Reading the substitutions in a nanobody against a phage tail assembly protein

The starting design is a nanobody of 120 residues, and modelling finds no reliable way to seat it on its target, a phage tail assembly protein from Pseudomonadota, or possibly one domain of it. Every structure and binding effect described here is computed, not measured.

Target sequence: MDITLKHPVKLATGQTIGKVTLRRPKVKDLKAAQRVSDKAEEQELALIALLAGLTPEDIEELDLADYKAIAESFRAMLDTQG

Starting design: QVQLQESGGGLVQAGGSLRLSCAASGSILRYMNVGWYRQAPGKEREFVAGITSTGGTKYADSVKGRFTISRDNDTVYLQMNSLKPEDTAVYYCAADFLILLSGWRNPAYWGQGTQVTVSS

The predicted pose of the binder on its target:
Amino acid sequence: MDITLKHPVKLATGQTIGKVTLRRPKVKDLKAAQRVSDKAEEQELALIALLAGLTPEDIEELDLADYKAIAESFRAMLDTQG
Amino acid sequence: QVQLQESGGGLVQAGGSLRLSCAASGSILRYMNVGWYRQAPGKEREFVAGITSTGGTKYADSVKGRFTISRDNDTVYLQMNSLKPEDTAVYYCAADFLILLSGWRNPAYWGQGTQVTVSS
């Protein structure tokens, strides 16, 4: 699922992106995110980063409105029957 | 789709105790942040207590010291002690994987609710 960013972000690599693509989550992704931290907020960042093919640090650089759009897309993927 | 089921509601006298339980379809609740909410007749739904996927807790001021939220692998509990008539409401379990922006305001998944009635 593609999310067009209203505010393009510069990644740690120096590359600027204007689009984030999320893949559908699997149970293994939830498990992997849980191993990152004891804090739910850090687990959330890790999960979104894993699905987007980015680092948690890259996700932290997003505008909040763009993060909201990504979170809504994640919820939409979970609500559809596979 | 995640389906939540509450249990443990009922009628109790003031000063009494109840324990509510919340379970989800499948074994996915362990990965979710889970909250309890309540709605009394004619009032807006309000947050009661929440527990993150990692065990962090938060309580509404009106229930601190009386209610305890806890969890095991697939179930979240709300232990309600020293109940008062003003605790009378329908209690809802709600859950989400994401908490960063909304906090406890808008969980994506909701149960059907269980009635708690506290008589004087």
């Amino acid at each position: 699922m593609d999310i067009t960013l209203k505010h393009p972000v510069k990644l740690a690599t120096g590359q600027t992106i204007g689009k984030v693509t999320l893949r559908r989550p699997k149970v293994k992704d939830l498990k992997a995110a849980q191993r990152v931290s004891d804090k739910a907020e850090e687990q959330e960042l890790a999960l979104i980063a894993l699905l987007a093919g980015l680092t948690p640090e890259d996700i932290e650089e997003l505008d909040l409105a763009d993060y909201k759009a990504i979170a809504e897309s994640f919820r939409a993927m979970l609500d559809t029957q596979g | 789709q995640v389906q939540l089921q509450e249990s443990g509601g009922g009628l109790v006298q003031a000063g009494g105790s109840l324990r509510l339980s919340c379970a989800a379809s499948g074994s996915i609740l362990r990965y979710m942040n889970v909250g309890w909410y309540r709605q009394a007749p004619g009032k807006e739904r309000e947050f009661v207590a929440g527990i993150t996927s990692t065990g962090g807790t938060k309580y509404a001021d009106s229930v601190k010291g009386r209610f305890t939220i806890s969890r095991d692998n697939d179930t979240v509990y709300l232990q309600m002690n020293s109940l008062k008539p003003e605790d009378t409401a329908v209690y809802y379990c709600a859950a989400d994987f994401l908490i960063l922006l909304s906090g406890w305001r808008n969980p994506a998944y909701w149960g059907q609710g269980t009635q708690v009635t506290v008589s004087s």

Residues are numbered sequentially along each chain, not by an antibody scheme. Substitutions are always in the binder, mostly named with their binding loop (CDR1, CDR2 or CDR3), and each variant is made from and compared with the best design so far.

Problem: D96F replaces an acidic CDR3 residue, whose contacts are unknown, with an aromatic one. What happens to predicted binding?

Solution: It likely goes down. The variant also lacks a dependable pose, so contacts cannot say whether the lost charge or the added bulk matters.

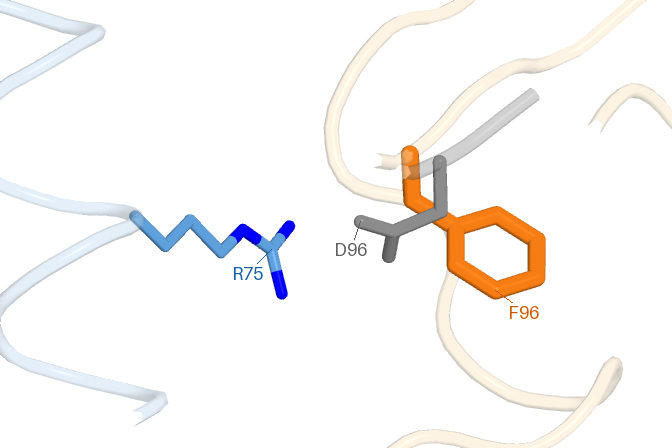
D96F near the target's Arg75, with the old side chain gray, the new one orange and target residues blue. Each close-up shows one of several predicted models, with close polar atoms joined by dashes; the discussion ignores those that don't recur across predictions.

Problem: F97I trades a CDR3 ring, also without known partners, for a smaller branched side chain. Would you say it pushes predicted affinity up or down?

Solution: Down. The placement stays uncertain. One possibility is that isoleucine offers too little nonpolar surface.

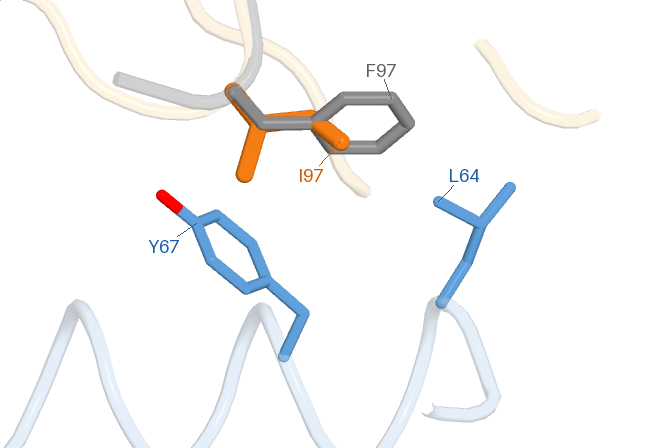
F97I with the target's Leu64 and Tyr67, the old binder laid onto the new pose.

Problem: L98Y puts a hydroxyl-bearing ring in place of a CDR3 leucine with no established contacts. What is the predicted effect on binding?

Solution: Negative. No trustworthy pose emerges to explain why.

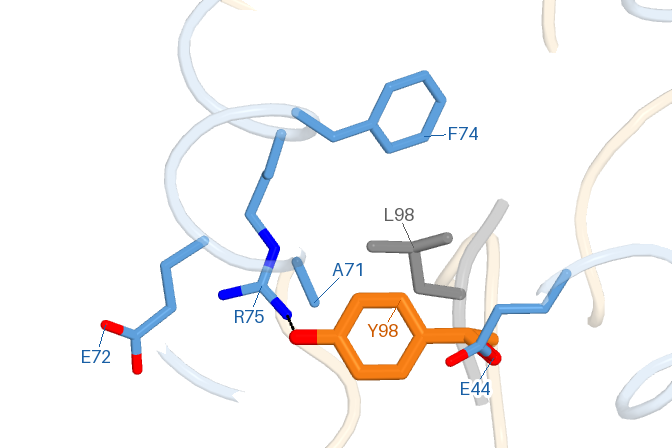
L98Y with the target's Glu44, Ala71, Glu72, Phe74 and Arg75.

Problem: L101F enlarges another CDR3 leucine whose partners are unknown. Does it make the binder weaker in the prediction?

Solution: Yes, weaker. The binder still has no settled position, and the cause remains open.

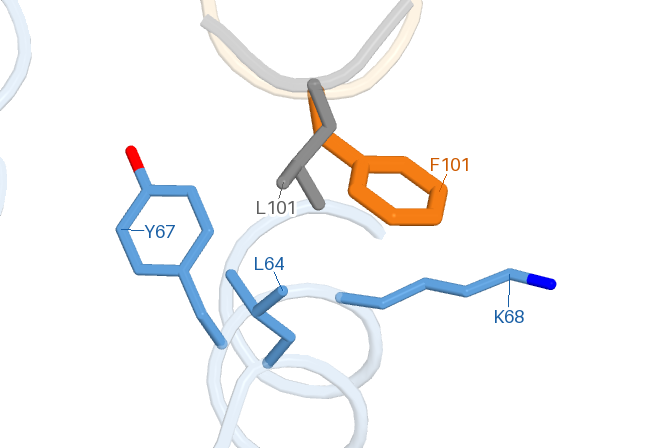
L101F with the target's Leu64, Tyr67 and Lys68.

Problem: L98F gives CDR3 a plain aromatic ring in place of Leu98, which has no assigned contacts. Is the predicted binder better, worse or equivalent?

Solution: Better, and this variant becomes the best design so far. A credible pose appears, with Phe98 against the target's Glu44, Ile48, Ala71, Phe74 and Arg75. This patch seems to suit a nonpolar side chain, and tyrosine may have fared worse because its hydroxyl is costly to bury.

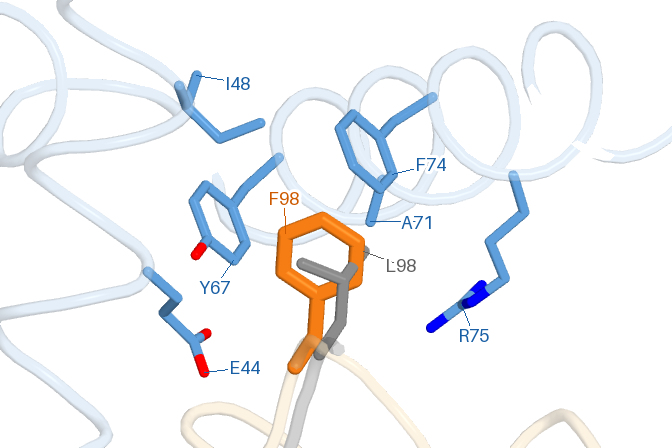
L98F with the target's Glu44, Ile48, Tyr67, Ala71, Phe74 and Arg75.

Problem: F98D, I99H and Y109T change CDR3 together. Phe98 fills the patch just described, Ile99 touches the target's Glu41 and makes a backbone hydrogen bond to its Glu44, and Tyr109 leans on its Arg75. What happens to predicted binding?

Solution: It likely drops sharply, and the pose becomes unreliable. Aspartate in a largely nonpolar patch beside the target's Glu44 is a plausible cause, but the three substitutions cannot be separated.

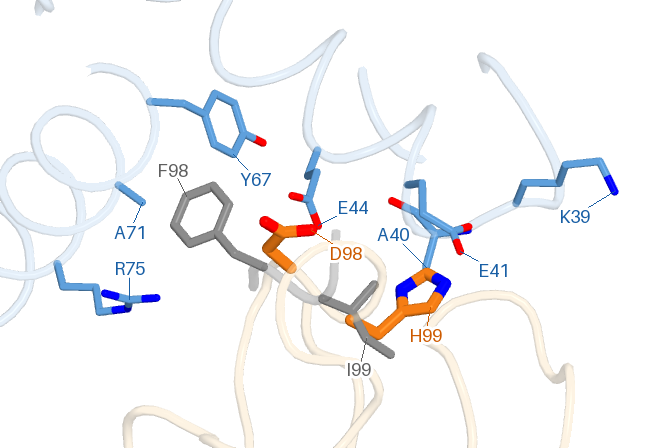
F98D and I99H near the target's Glu41, Glu44 and Arg75, the variant laid onto the earlier design's pose.

Problem: R30D and Y31L in CDR1 come with Y109W in CDR3. Arg30 grazes the target's Gln34, Tyr31 rests on its Leu30, Lys31 and Gln34, and Tyr109 meets its Arg75. Do you expect computed affinity to move up or down?

Solution: Down. The binder no longer has a clear placement. A reversed charge, a lost ring and a larger ring arrive together, and any of them could be responsible.

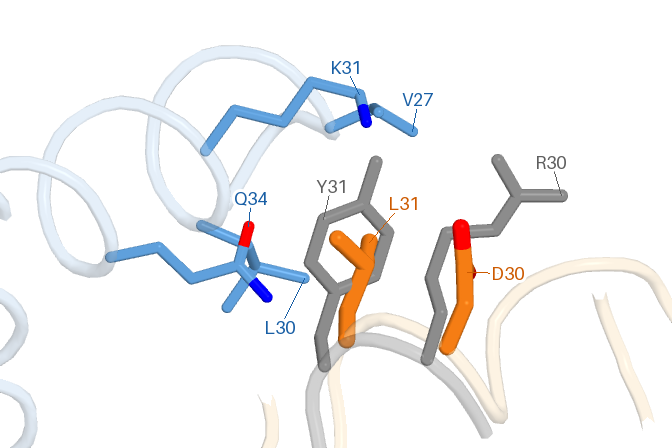
Y31L and R30D with the target's Val27, Leu30, Lys31 and Gln34.

Problem: L100I moves a side-chain branch closer to the CDR3 backbone. Leu100 lies against the target's Glu41, Glu44, Leu45 and Tyr67, and its backbone hydrogen-bonds to that Glu44. What is the predicted effect on binding?

Solution: Negative. The pose turns uncertain. Size and polarity are unchanged, so the difference may lie in how the new shape fits this version of the loop.

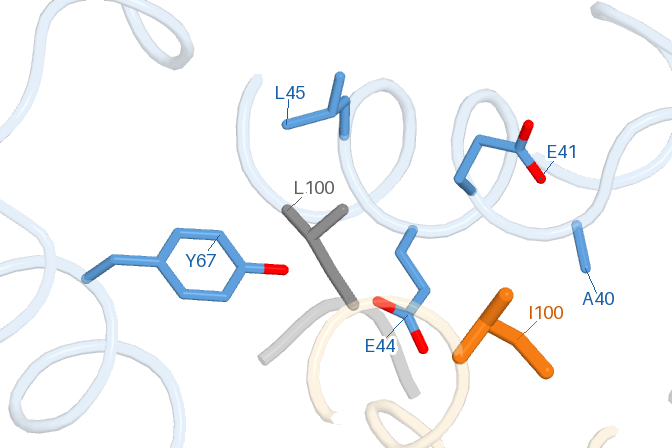
L100I with the target's Ala40, Glu41, Glu44, Leu45 and Tyr67.

Problem: A108G removes the methyl group from a CDR3 alanine that sits against the target's Arg75. Is the result a weaker binder in the model?

Solution: Yes, weaker. Gly108 only brushes the target's Arg75, and the binder's Phe98 loses contact with that arginine. The methyl may supply useful packing while keeping the loop less flexible.

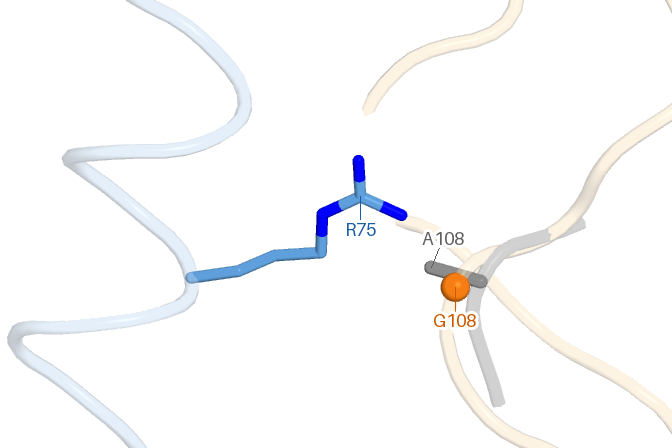
A108G with the target's Arg75.

Problem: S53I replaces a CDR2 serine that hydrogen-bonds to the target's Gln43. How would you rate the predicted binder: better, worse or equivalent?

Solution: Worse, with no dependable pose. Isoleucine has no hydroxyl and brings bulk to a polar contact, either of which could account for the loss.

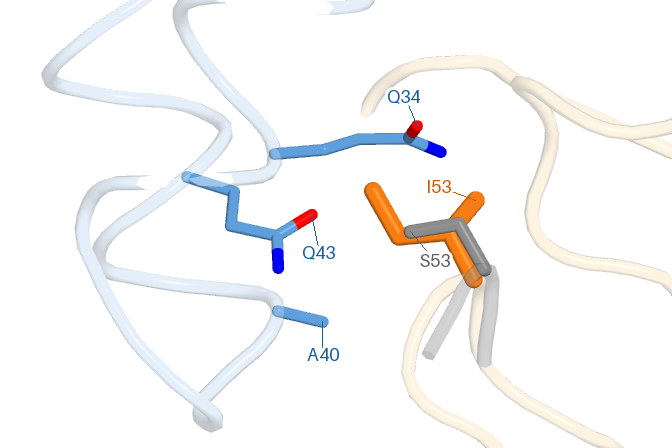
S53I with the target's Gln34, Ala40 and Gln43.

Problem: Y109H puts a smaller, more polar ring where Tyr109 of CDR3 lies against the target's Arg75. What happens to predicted binding?

Solution: It likely falls a long way, and the binder's position becomes unclear. Tyrosine's ring suits an arginine neighbor, and histidine may be a poorer partner. Both earlier variants that replace Tyr109 also lose, though they carry other changes.

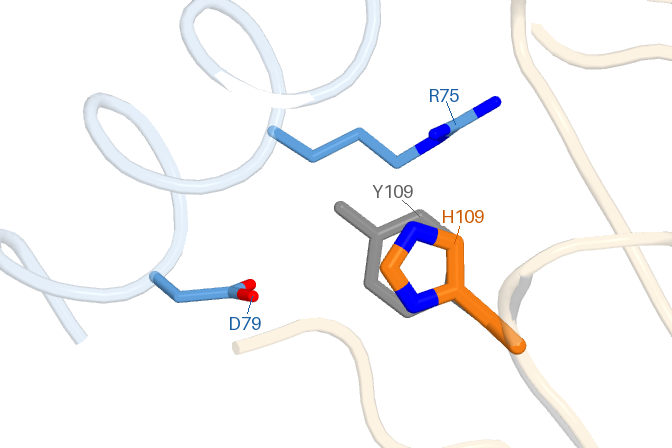
Y109H with the target's Arg75 and Asp79, the variant laid onto the earlier design's pose.

Problem: T52G removes the CDR2 side chain that rests on the target's Ala40. In your view, does predicted affinity go up or down?

Solution: Down. Gly52 makes no lasting contact. The binder's Tyr31 reaches the target's Val27, and its Thr54 trades packing against the target's Asp38 for a hydrogen bond to Gln43. The binder's Leu100 also stops packing against the target's Glu44, suggesting that Thr52 helps set the fit beyond its own contact.

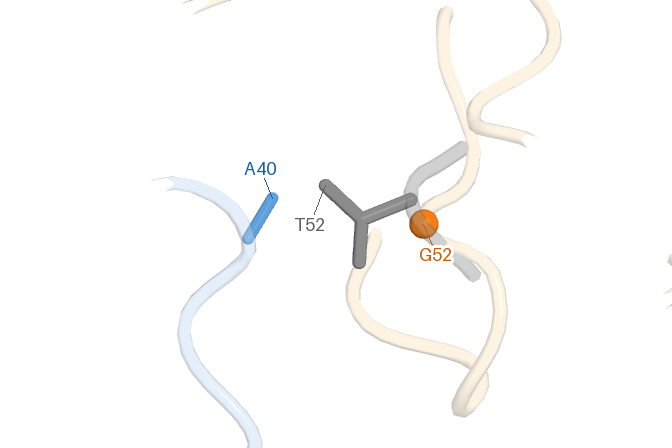
T52G with the target's Ala40.

Problem: L101P puts proline in CDR3, where Leu101 touches the target's Leu64 and Lys68. What is the predicted effect on binding?

Solution: Negative, and strongly so. No reliable pose survives. Proline shortens the side chain's reach and constrains the backbone, which may distort the run of contacting residues just before it.

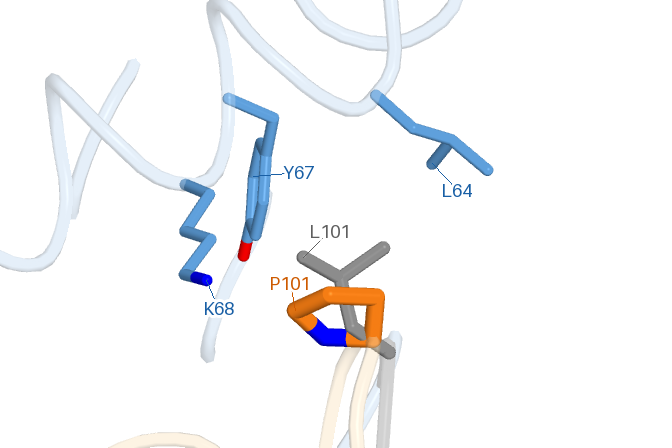
L101P with the target's Leu64, Tyr67 and Lys68.

Problem: T52W places a large double ring in CDR2, where Thr52 meets the target's Ala40. Is the binder predicted to weaken?

Solution: Yes. Trp52 keeps that contact, and the binder's Thr54 and Phe98 gain the target's Lys39 and Leu47, respectively. However, Phe98 leaves the target's Arg75 and Leu100 stops packing against the target's Glu44. Since glycine also loses, this position seems to favor a modest size.

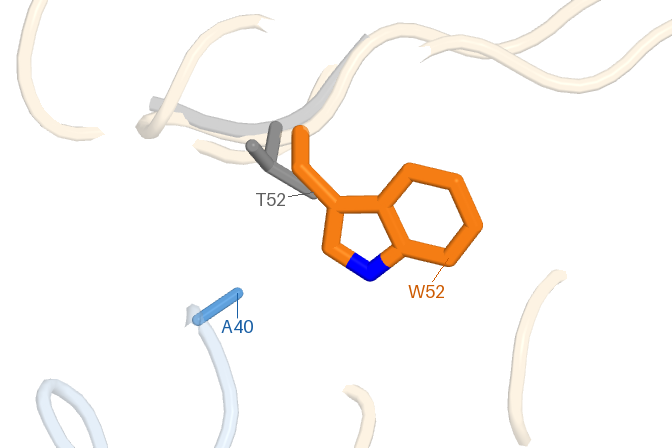
T52W with the target's Ala40.

Problem: T54G removes a CDR2 side chain. Thr54 lies against the target's Asp38 and hydrogen-bonds to its backbone. Is the predicted binder better, worse or equivalent?

Solution: Better, making this the best design so far. Gly54 only skims the target's Asp38 and Gln43, so direct contacts do not explain the gain. Glycine may let CDR2 turn more comfortably beside this target loop.

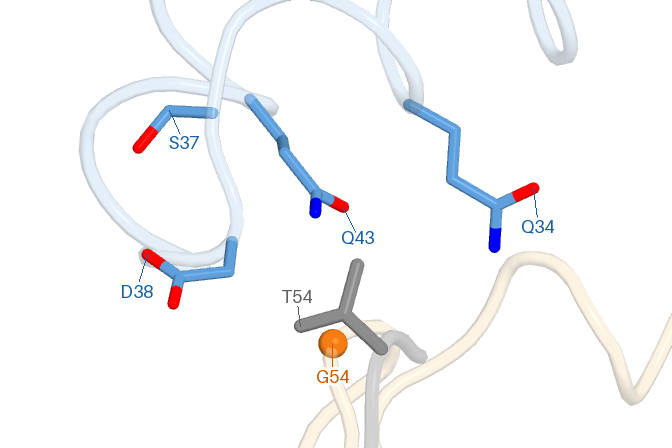
T54G with the target's Gln34, Ser37, Asp38 and Gln43.

Problem: Y31F in CDR1 joins F98L and L100I in CDR3. Tyr31 touches the target's Leu30, Lys31 and Gln34, and Phe98 its Glu44, Ile48, Ala71, Phe74 and Arg75. Leu100 meets the target's Glu41, Glu44 and Tyr67, with a backbone hydrogen bond to Glu44. What happens to predicted binding?

Solution: It likely goes up, and all three substitutions are carried forward. Phe31 adds the target's Val27, Leu98 keeps its patch except Ile48, and Ile100 adds Leu45 while retaining the backbone bond. The binder's Ile28 and Leu101 lose the target's Leu30 and Leu64, respectively.

No single substitution can take the credit. L100I loses on its own earlier, and F98L undoes an earlier gain, so the value of these nonpolar shapes appears to depend on their neighbors.

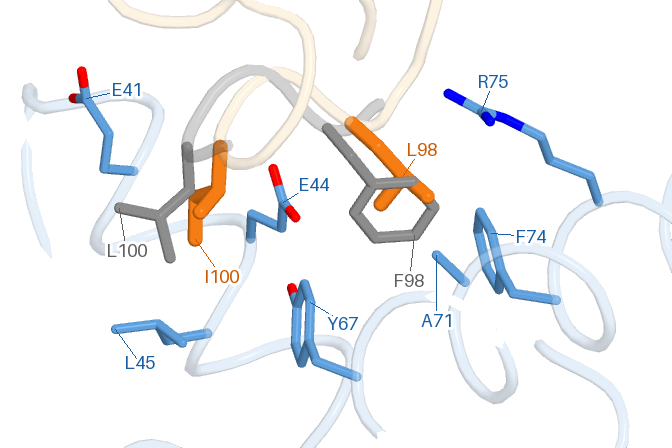
F98L and L100I with the target's Glu41, Glu44, Leu45, Tyr67, Ala71, Phe74 and Arg75.

Problem: S53T adds a methyl group in CDR2. Here Ser53 hydrogen-bonds to the target's Gln43 and, through a backbone bond, to its Gln34. Which way would you expect computed affinity to move?

Solution: Down. Thr53 keeps the bond to the target's Gln43 but not to Gln34, and the binder's Ala108 slips off the target's Arg75. As isoleucine also loses, a branched side chain may be awkward here.

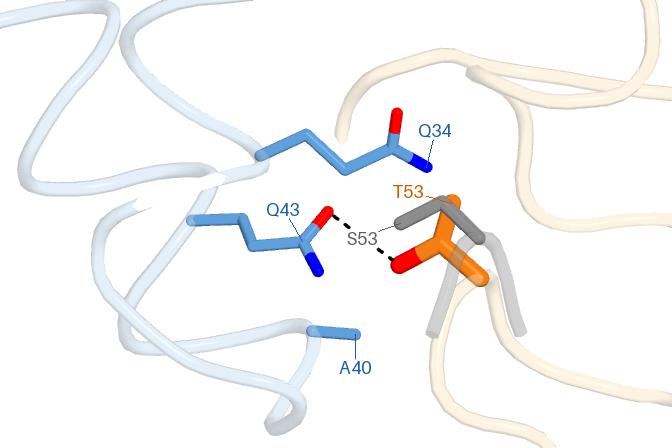
S53T with the target's Gln34, Ala40 and Gln43.

Problem: W104F shrinks a CDR3 ring that has no consistent contact with the target. What is the predicted effect on binding?

Solution: Positive, and the variant becomes the best design so far. Phe104 has no consistent target contact either, but the binder's Ile99 now rests on the target's Glu41. The benefit is probably indirect, perhaps through the shape of CDR3.

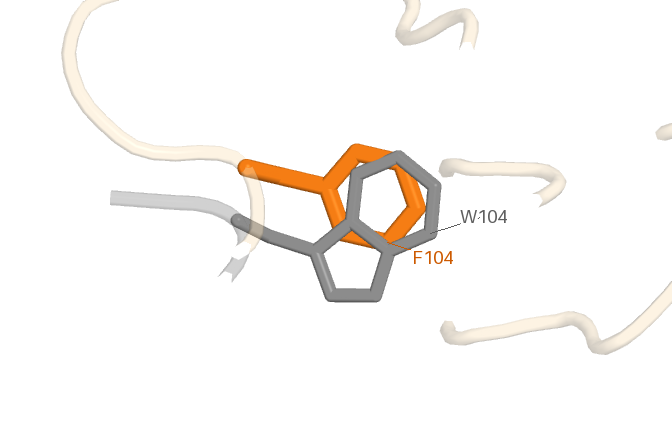
W104F, with no target residue close enough to be drawn.

Problem: I28L and F31Y in CDR1 come with S53T in CDR2. Ile28 has no regular target partner, Phe31 touches the target's Leu30, Lys31 and Gln34, and Ser53 hydrogen-bonds to its Gln43. Do they make a weaker binder in the prediction?

Solution: No, predicted binding is about the same, and the variant is not carried forward. Leu28 grazes the target's Leu30, while Tyr31 and Thr53 keep their predecessors' contacts. The changes may each matter little here, or may offset one another.

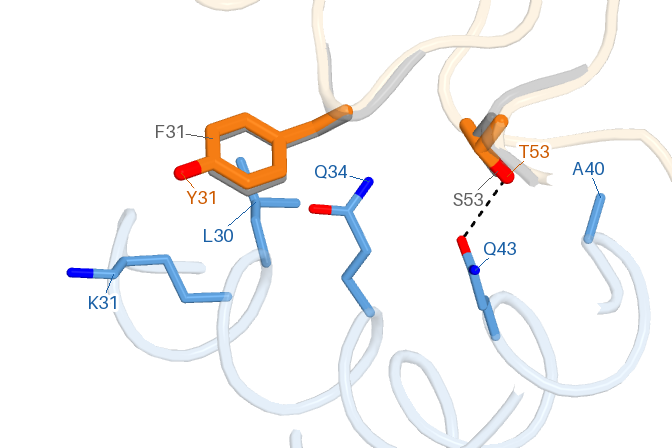
F31Y and S53T with the target's Leu30, Lys31, Gln34, Ala40 and Gln43.

The best design overall differs from the start by Y31F, T54G, L100I and W104F, with position 98 back at leucine. It is predicted to bind far better than the start, with moderate confidence in the interface.

Final design: QVQLQESGGGLVQAGGSLRLSCAASGSILRFMNVGWYRQAPGKEREFVAGITSGGGTKYADSVKGRFTISRDNDTVYLQMNSLKPEDTAVYYCAADFLIILSGFRNPAYWGQGTQVTVSS

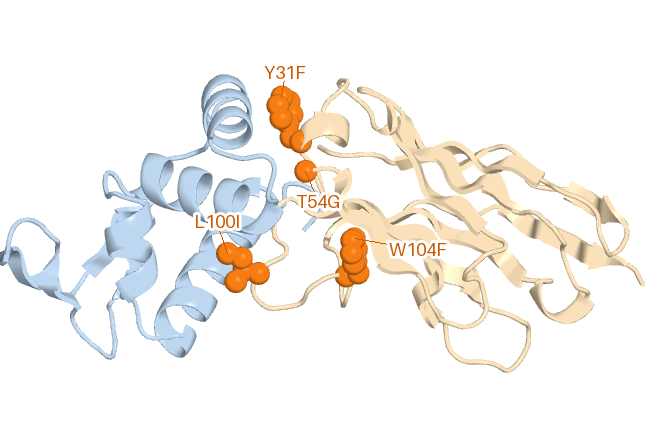
The whole final complex, with the target pale blue, the binder pale orange and side chains that differ from the start as orange spheres.

The predictions favor a nonpolar stretch of CDR3 laid against the target's helices. The binder's Phe97 covers the target's Leu30, Phe74 and Leu78, and its Leu98 meets Glu44, Ala71 and Phe74, where phenylalanine also serves in an earlier setting. The binder's Ile99 and Ile100 together cover the target's Ala40, Glu41, Leu45 and Tyr67, and both make backbone hydrogen bonds to its Glu44. The binder's Leu101 reaches the target's Tyr67 and Lys68.

Around this core, the models favor an acidic residue at binder position 96, forming a salt bridge with the target's Arg75, and an aromatic ring at 31 against the target's Leu30, Lys31 and Gln34. The binder's Arg30 adds a backbone hydrogen bond with the target's Gln34, and its framework Gln1 bonds to the target's Gln81. CDR2 does best with small residues: Thr52 on the target's Ala40, Ser53 bonded to its Gln43, and glycine at 54. Phe104, Ala108 and Tyr109 of the binder are also favored, although none is among the final contacts.

The predictions argue against proline at binder position 101 and histidine at 109 most clearly, and also against polar side chains at 98, glycine at 108, very small or very large residues at 52, and branching at 53. Swaps between similar nonpolar residues are best judged together with their neighbors.